# Reading a minibinder's interface with an ESAT-6-like protein

A lone tryptophan sits in a loop at an otherwise helical site on the target, an ESAT-6-like protein from Blautia. Every structure and outcome here is computed rather than measured, and each effect reflects how a predictive model rates the interface.

Target sequence: MAEYIEAATEPLSADKGTMEAELNAVCAELQQLFQEMEELDSMWDGPASQAFAVQFQTDYQIMQDIIENLKGFIQCMQYAADEYNKCENTIAELISAIRI

Starting 93-residue minibinder: DEERREIALDYADRIVEESDADTRDEAERLRDALRDVFGGDNVLEALIGLLRAAIRFRRAELRRLADDPDEETRRRFISRYQTLMRLLRAVFR

Backbone model:
Amino acid sequence: MAEYIEAATEPLSADKGTMEAELNAVCAELQQLFQEMEELDSMWDGPASQAFAVQFQTDYQIMQDIIENLKGFIQCMQYAADEYNKCENTIAELISAIRI
Amino acid sequence: DEERREIALDYADRIVEESDADTRDEAERLRDALRDVFGGDNVLEALIGLLRAAIRFRRAELRRLADDPDEETRRRFISRYQTLMRLLRAVFR
């Protein structure tokens, strides 16, 4: 089967609370990474600083996109079948993008 | 698929091999987190853990660079960061 993650892997709202807390902590650590990078950028001038700025902006956006997708994934899992219908399409797309 | 799994694990192995003693522990935690994505029971939890480990590894490298900003450390920082982003793209795309 191409799909190894089944809808029956994670029931109920208690898992939502735990995963949201973990994801919020990850978001806070990402903001700390951004802060630390900006502090380093202010200490460096010249070509190295420009390379960091370009690379960091791209990577920060990628990590933010991943966080948003995971948030959507968690939120979809907490609701009844009607809303789950739309969320399952989102979950299937995320799993396909992982390409396991 | 298995192809992307092998690519991602190869990137993680390179990150561990290229990490110095100050960042080796976080690089190994990143590799362990990646293995959990491919072999774990709860893939969503494992993906959150992988993202966390990637961010913590990057923060450890930034602190190493801020503490001793020589040119070789800076060059390796950029190279490993590119490898890390390729790893994340293989997993999350």
């Amino acid at each position: 089967m191409a799909e190894y993650i089944e809808a029956a892997t994670e029931p109920l709202s208690a898992d939502k609370g735990t995963m949201e807390a973990e994801l919020n902590a990850v978001c806070a650590e990402l903001q700390q990474l951004f802060q630390e990078m900006e502090e380093l950028d202010s200490m460096w001038d010249g070509p190295a600083s420009q390379a960091f700025a370009v690379q960091f902006q791209t990577d920060y956006q990628i990590m933010q996109d991943i966080i948003e997708n995971l948030k959507g994934f968690i939120q979809c899992m907490q609701y009844a079948a009607d809303e789950y219908n739309k969320c399952e399409n989102t979950i299937a797309e995320l799993i396909s993008a992982i390409r396991i | 698929d298995e192809e992307r799994r092998e690519i991602a694990l190869d990137y993680a192995d390179r990150i561990v091999e290229e990490s110095d003693a100050d960042t080796r522990d976080e690089a190994e935690r990143l590799r362990d987190a990646l293995r959990d994505v491919f072999g774990g029971d709860n893939v969503l939890e494992a993906l959150i853990g992988l993202l966390r480990a990637a961010i913590r590894f990057r923060r450890a490298e930034l602190r190493r660079l801020a503490d001793d900003p020589d040119e070789e450390t800076r060059r390796r920082f950029i190279s490993r960061y590119q490898t890390l982003m390729r790893l994340l793209r293989a997993v999350f795309r």

The binder meets the target mainly through its third and fourth helices. Mutations and numbered positions always belong to the binder, while three-letter names such as Trp44 denote target residues. The starting design is our first lead.

## Candidate 1

In helix 3, position 44 touches Met19, Phe73 and Ile74, and position 52 touches Val26. What follows from changing leucine 44 to valine and arginine 52 to leucine?

The ranking hardly moves, so the lead stays. Valine loses Ile74 while the new leucine adds Glu29, apparently minor differences.

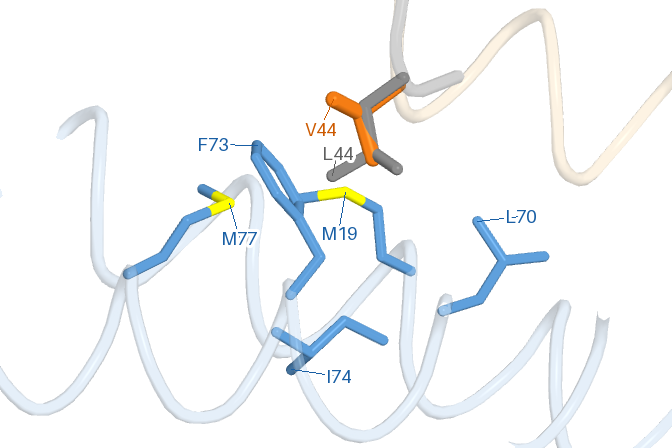
Leucine 44 to valine near Met19 and Phe73, with the old side chain gray, the new orange and target residues blue. The close-ups each come from a single predicted structure, whose polar contacts are dashed; the text goes by what most predictions agree on, which may be fewer bonds.

## Candidate 2

Position 45 lies near Glu22, 51 contacts Val26, Ile66 and Ile67, 56 pairs with Glu29, and 92 meets Ile66. How do glutamate 45 to arginine, leucine 51 to aspartate, arginine 56 to lysine and phenylalanine 92 to alanine fare?

This candidate ranks lower, and the model cannot place it reliably. Burying aspartate among hydrophobic side chains is a plausible cause, though no mutation is isolated.

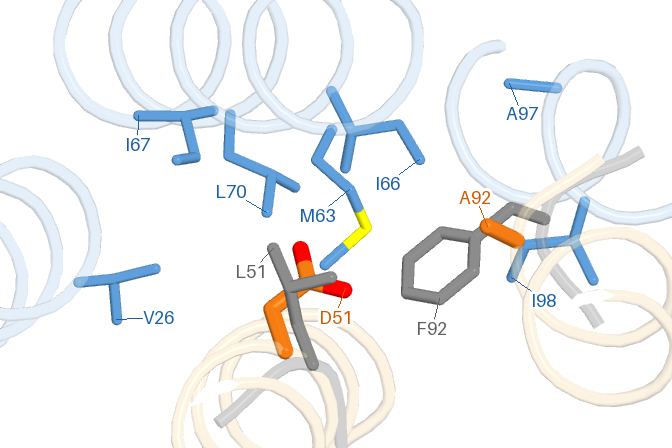
Leucine 51 to aspartate and phenylalanine 92 to alanine, with Val26, Ile66 and Ile67.

## Candidate 3

What about isoleucine 55 to methionine, against Glu29, Leu30 and Leu33, plus leucine 65 to glutamate, against Leu40 and Trp44?

Binding is predicted to be weaker, with an uncertain geometry. Glutamate's charge may suit those nonpolar neighbors poorly.

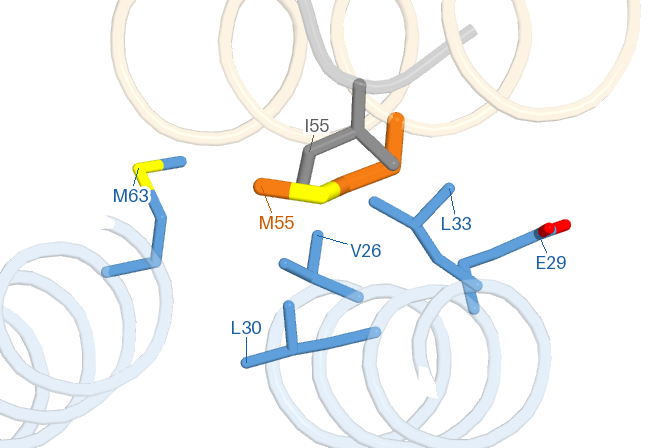
Isoleucine 55 to methionine beside Glu29, Leu30 and Leu33.

## Candidate 4

Position 59 forms a salt bridge with Glu36, 66 grazes Leu40, and 77 rests on Phe52. What if isoleucine 55 to methionine returns with arginine 59 to serine, alanine 66 to leucine and phenylalanine 77 to tryptophan?

By the model, binding is less likely. No dependable arrangement emerges, but serine presumably forfeits the salt bridge.

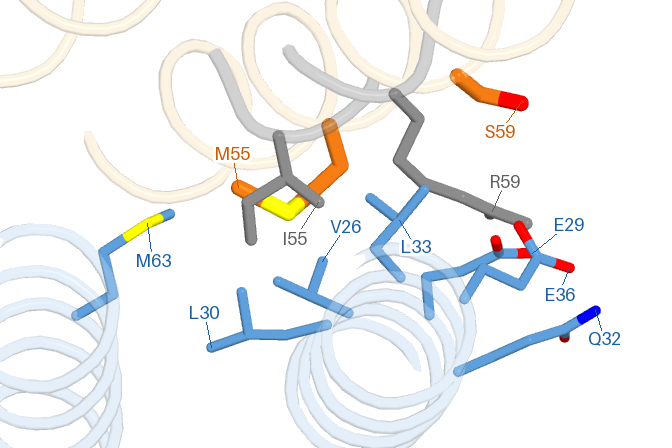
Isoleucine 55 to methionine and arginine 59 to serine, with Leu33 and Glu36.

## Candidate 5

Position 58 touches Leu33, whereas 26, in helix 2, has no consistent target partner. What comes of glutamate 26 to alanine with arginine 58 to phenylalanine?

The pair ranks far higher and becomes the current lead. Phenylalanine keeps Leu33 and adds Met63, while positions 77 and 81 gain Trp44 and Phe52, respectively. An uncharged ring probably suits this hydrophobic patch, although the helix-favoring alanine may contribute.

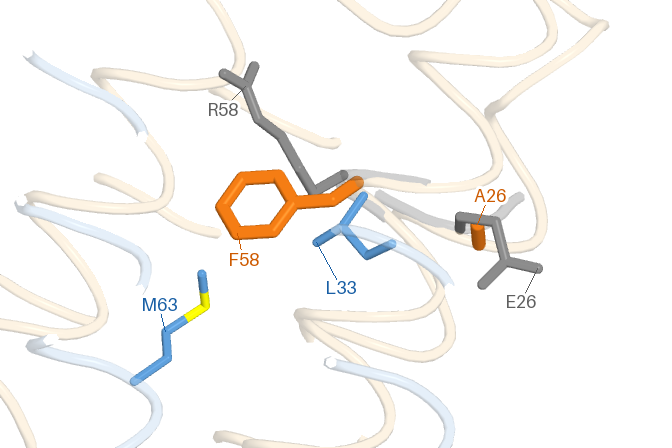
Arginine 58 to phenylalanine and glutamate 26 to alanine, with Leu33 and Met63.

## Candidate 6

Position 45 touches Met19 near the like-charged Glu22, and 74, in helix 4, leans on Trp44. Do glutamate 45 to glutamine and arginine 74 to glutamine matter?

The ranking is about level, and neither is kept. Glutamine 74 hydrogen-bonds to Trp44, but position 52 loses a salt bridge to Glu22, perhaps offsetting the gain.

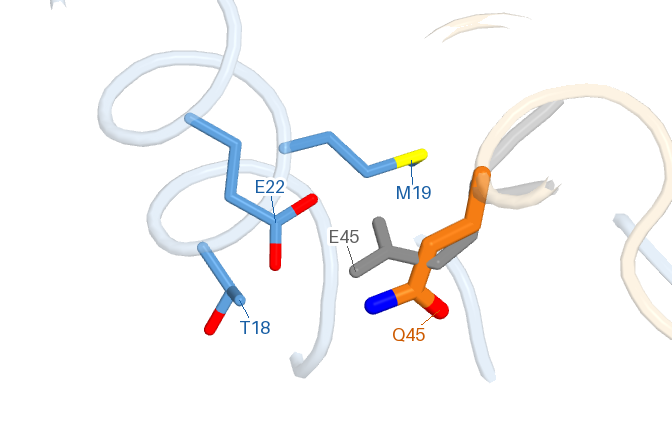
Glutamate 45 to glutamine beside Met19 and Glu22.

## Candidate 7

Loop position 42 lacks a regular contact, while 77 meets Met37, Trp44 and Phe52. How does the model judge asparagine 42 to tyrosine with phenylalanine 77 to tryptophan?

It ranks them lower. Position 77 loses Trp44 and 58 loses Met63, suggesting that the larger ring disturbs the fit, though tyrosine's role is unresolved.

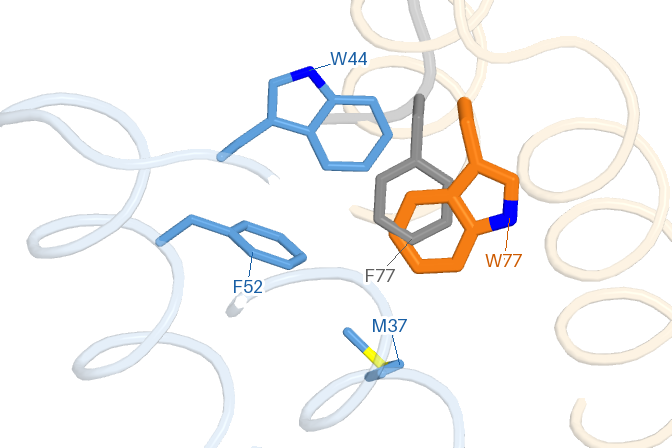
Phenylalanine 77 to tryptophan among Met37, Trp44 and Phe52.

## Candidate 8

Neither position 66, late in helix 3, nor 69, in the next loop, steadily touches the target. What if alanine 66 to methionine and proline 69 to leucine join glutamate 45 to glutamine and arginine 74 to glutamine?

This candidate is predicted to bind more tightly, and all four mutations carry forward. Methionine reaches Leu40 and Met43, leucine covers Met43 and Trp44, and the glutamines hydrogen-bond to Glu22 and Trp44. Since the glutamines alone change little, the added hydrophobic packing likely makes the difference.

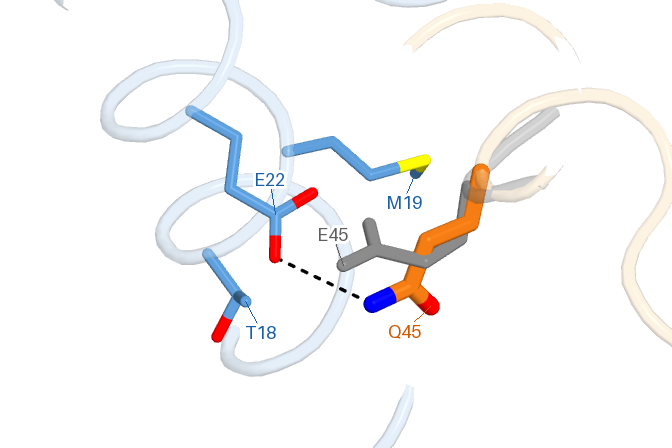
Glutamate 45 to glutamine with Thr18, Met19 and Glu22.

## Candidate 9

Position 42 remains free, 44 contacts Met19 and Phe73, 59 bonds with Gln32 and Glu36, and 92 touches Ile66. Where do asparagine 42 to histidine, leucine 44 to alanine, arginine 59 to asparagine and phenylalanine 92 to glutamine leave us?

They rank far lower than the current lead, with no trustworthy placement. Giving up two hydrophobic contacts and a salt bridge together may be too costly.

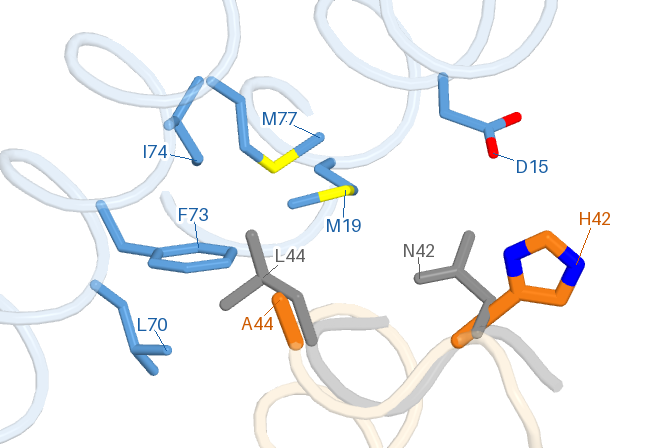
Leucine 44 to alanine and asparagine 42 to histidine, with Asp15, Met19 and Phe73.

## Candidate 10

What happens with arginine 52 to methionine, on Val26, and isoleucine 78 to asparagine, on Trp44?

Predicted binding is much the same, so the lead holds. Methionine adds Ala25 and Glu29, while asparagine trades Trp44 for a hydrogen bond to Ala48's backbone, seemingly an even exchange overall.

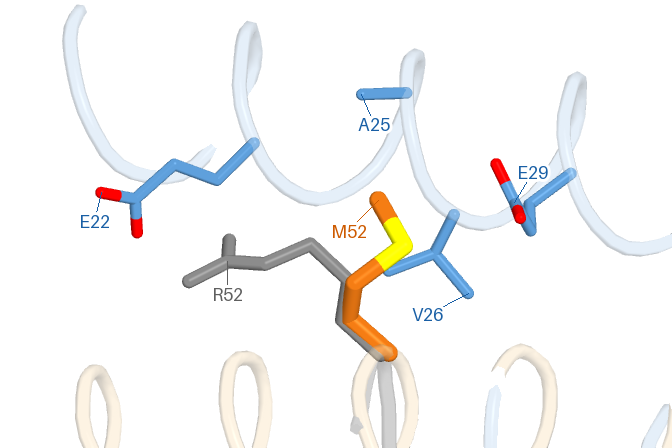
Arginine 52 to methionine beside Ala25, Val26 and Glu29.

## Candidate 11

Position 78 still touches Trp44, while 81 lies against Phe52, Gln55 and Phe56 and hydrogen-bonds to Asp59. How about isoleucine 78 to leucine with tyrosine 81 to arginine?

The result ranks higher and takes over as lead. Leucine settles on Phe52, and arginine forms a salt bridge with Asp59 and a hydrogen bond with Gln55. Charge pairing beside nonpolar packing may explain the gain, though the mutations' shares are unknown.

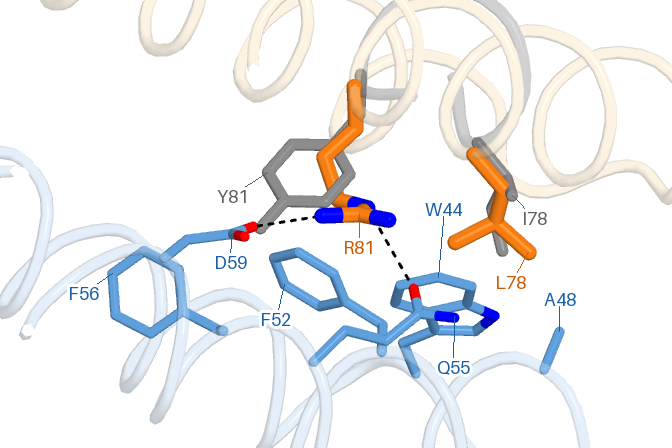
Tyrosine 81 to arginine and isoleucine 78 to leucine, with Phe52, Gln55 and Asp59.

## Candidate 12

Position 44 meets the Met19 patch, 51 contacts Val26, Met63, Ile66 and Ile67, 52 touches Val26, and 59 pairs with Glu36. What do leucine 44 to valine, leucine 51 to valine, arginine 52 to isoleucine and arginine 59 to tyrosine produce?

The model finds binding far less likely. Positions 44 and 52 keep their partners, but valine 51 only skims the target and tyrosine loses the salt bridge, making these two the likelier causes.

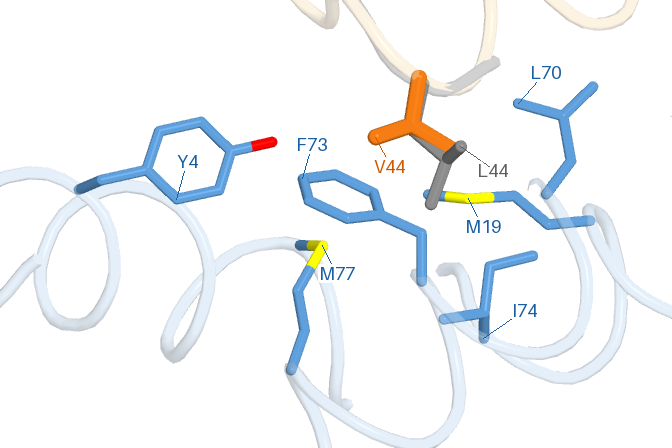
Leucine 44 to valine near Met19, Phe73 and Ile74.

## Candidate 13

Position 42 brushes Asp15, and 44 sits against Met19, Phe73 and Ile74. What is the effect of asparagine 42 to valine with leucine 44 to lysine?

Weaker binding is predicted. Valine finds no lasting partner and lysine retains only Phe73, probably because its charge mismatches the oily patch.

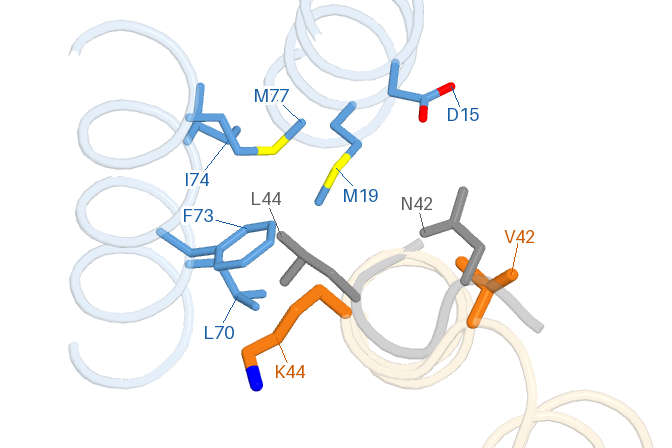
Leucine 44 to lysine and asparagine 42 to valine, with Asp15, Met19 and Phe73.

## Candidate 14

Position 51 reaches from Val26 to Ile67, 58 spans Leu33, Phe52, Phe56, Asp59 and Met63, 69 covers Met43 and Trp44, and 81 pairs with Asp59. How do leucine 51 to methionine, phenylalanine 58 to isoleucine, leucine 69 to isoleucine and arginine 81 to tryptophan compare?

They roughly tie with the current lead, which stays. Isoleucine 58 keeps only Leu33, but tryptophan touches the other partners of the old ring, possibly compensating.

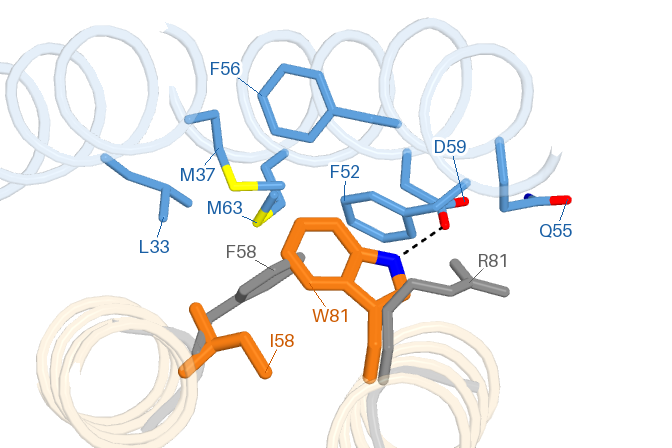
Arginine 81 to tryptophan and phenylalanine 58 to isoleucine, with Leu33, Phe56 and Met63.

## Candidate 15

What about arginine 59 to proline, opposite Gln32, Leu33 and Glu36, together with leucine 65 to tryptophan, on Leu40 and Trp44?

This design is predicted to bind far more weakly. Proline retains only Leu33, and tryptophan swaps Leu40 for Phe52. Besides removing the salt bridge, proline may distort helix 3, as it cannot donate a backbone hydrogen bond.

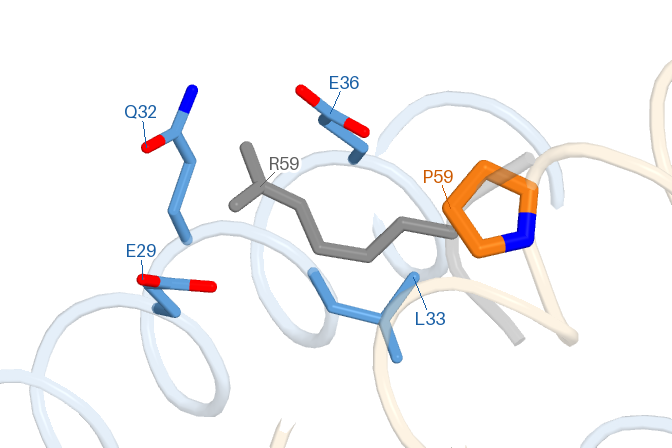
Arginine 59 to proline beside Gln32, Leu33 and Glu36.

## Candidate 16

Position 44 contacts Met19, Phe73 and Ile74, and 48 contacts Met19, Glu22 and Leu23. Do leucine 44 to isoleucine and isoleucine 48 to leucine shift anything?

The ranking is essentially unchanged, and neither is adopted. Position 44 exchanges Ile74 for Met77, and 48 adds Leu70. Conserving size and hydrophobicity seems sufficient here.

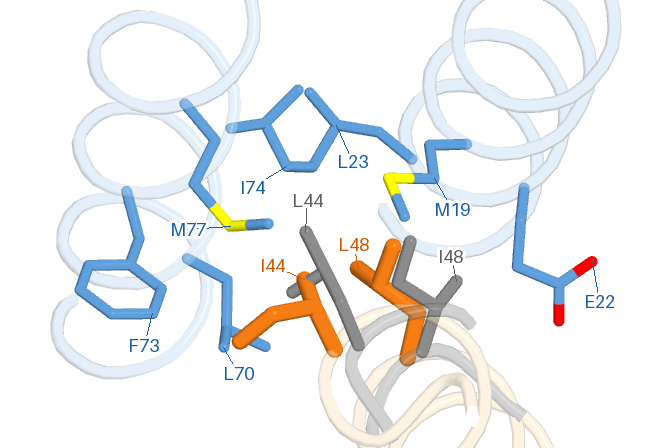
Isoleucine 48 to leucine and leucine 44 to isoleucine, with Met19, Leu70 and Met77.

## What the target asks of a binder

Candidate 11, which inherits the mutations of candidates 5 and 8, is best overall. It ranks far higher than the start and has a confidently predicted interface.

Final sequence: DEERREIALDYADRIVEESDADTRDAAERLRDALRDVFGGDNVLQALIGLLRAAIRFFRAELRRLMDDLDEETQRRFLSRRQTLMRLLRAVFR

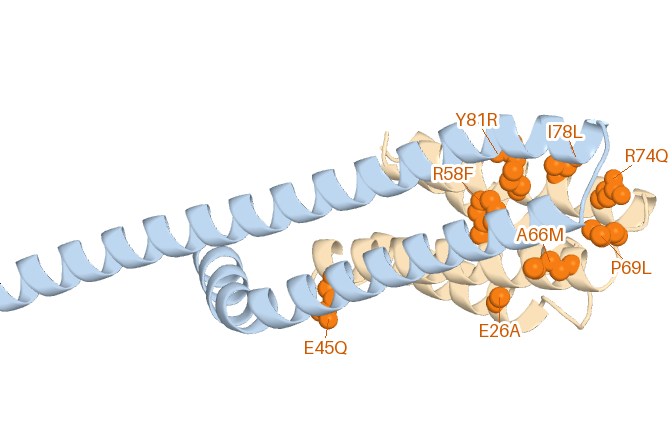
The final complex, target pale blue and binder pale orange, with side chains that differ from the start as orange spheres.

Although mutations are always judged in groups, the predictions favor a long hydrophobic face: medium aliphatic side chains at 44 and 48, leucine-sized reach at 51, and phenylalanine at 58 against Leu33 and Met63. Around Leu40, Met43 and Trp44 they favor nonpolar residues at 65, 66 and 69, with phenylalanine 77 and leucine 78 on Phe52. Arginines at 59 and 81 complement Glu36 and Asp59, though tryptophan at 81 is tolerated alongside a smaller residue at 58.

The predictions argue against combinations that put charge at 44, 51 or 65, shrink 51 or 92, enlarge 77, or replace arginine 59.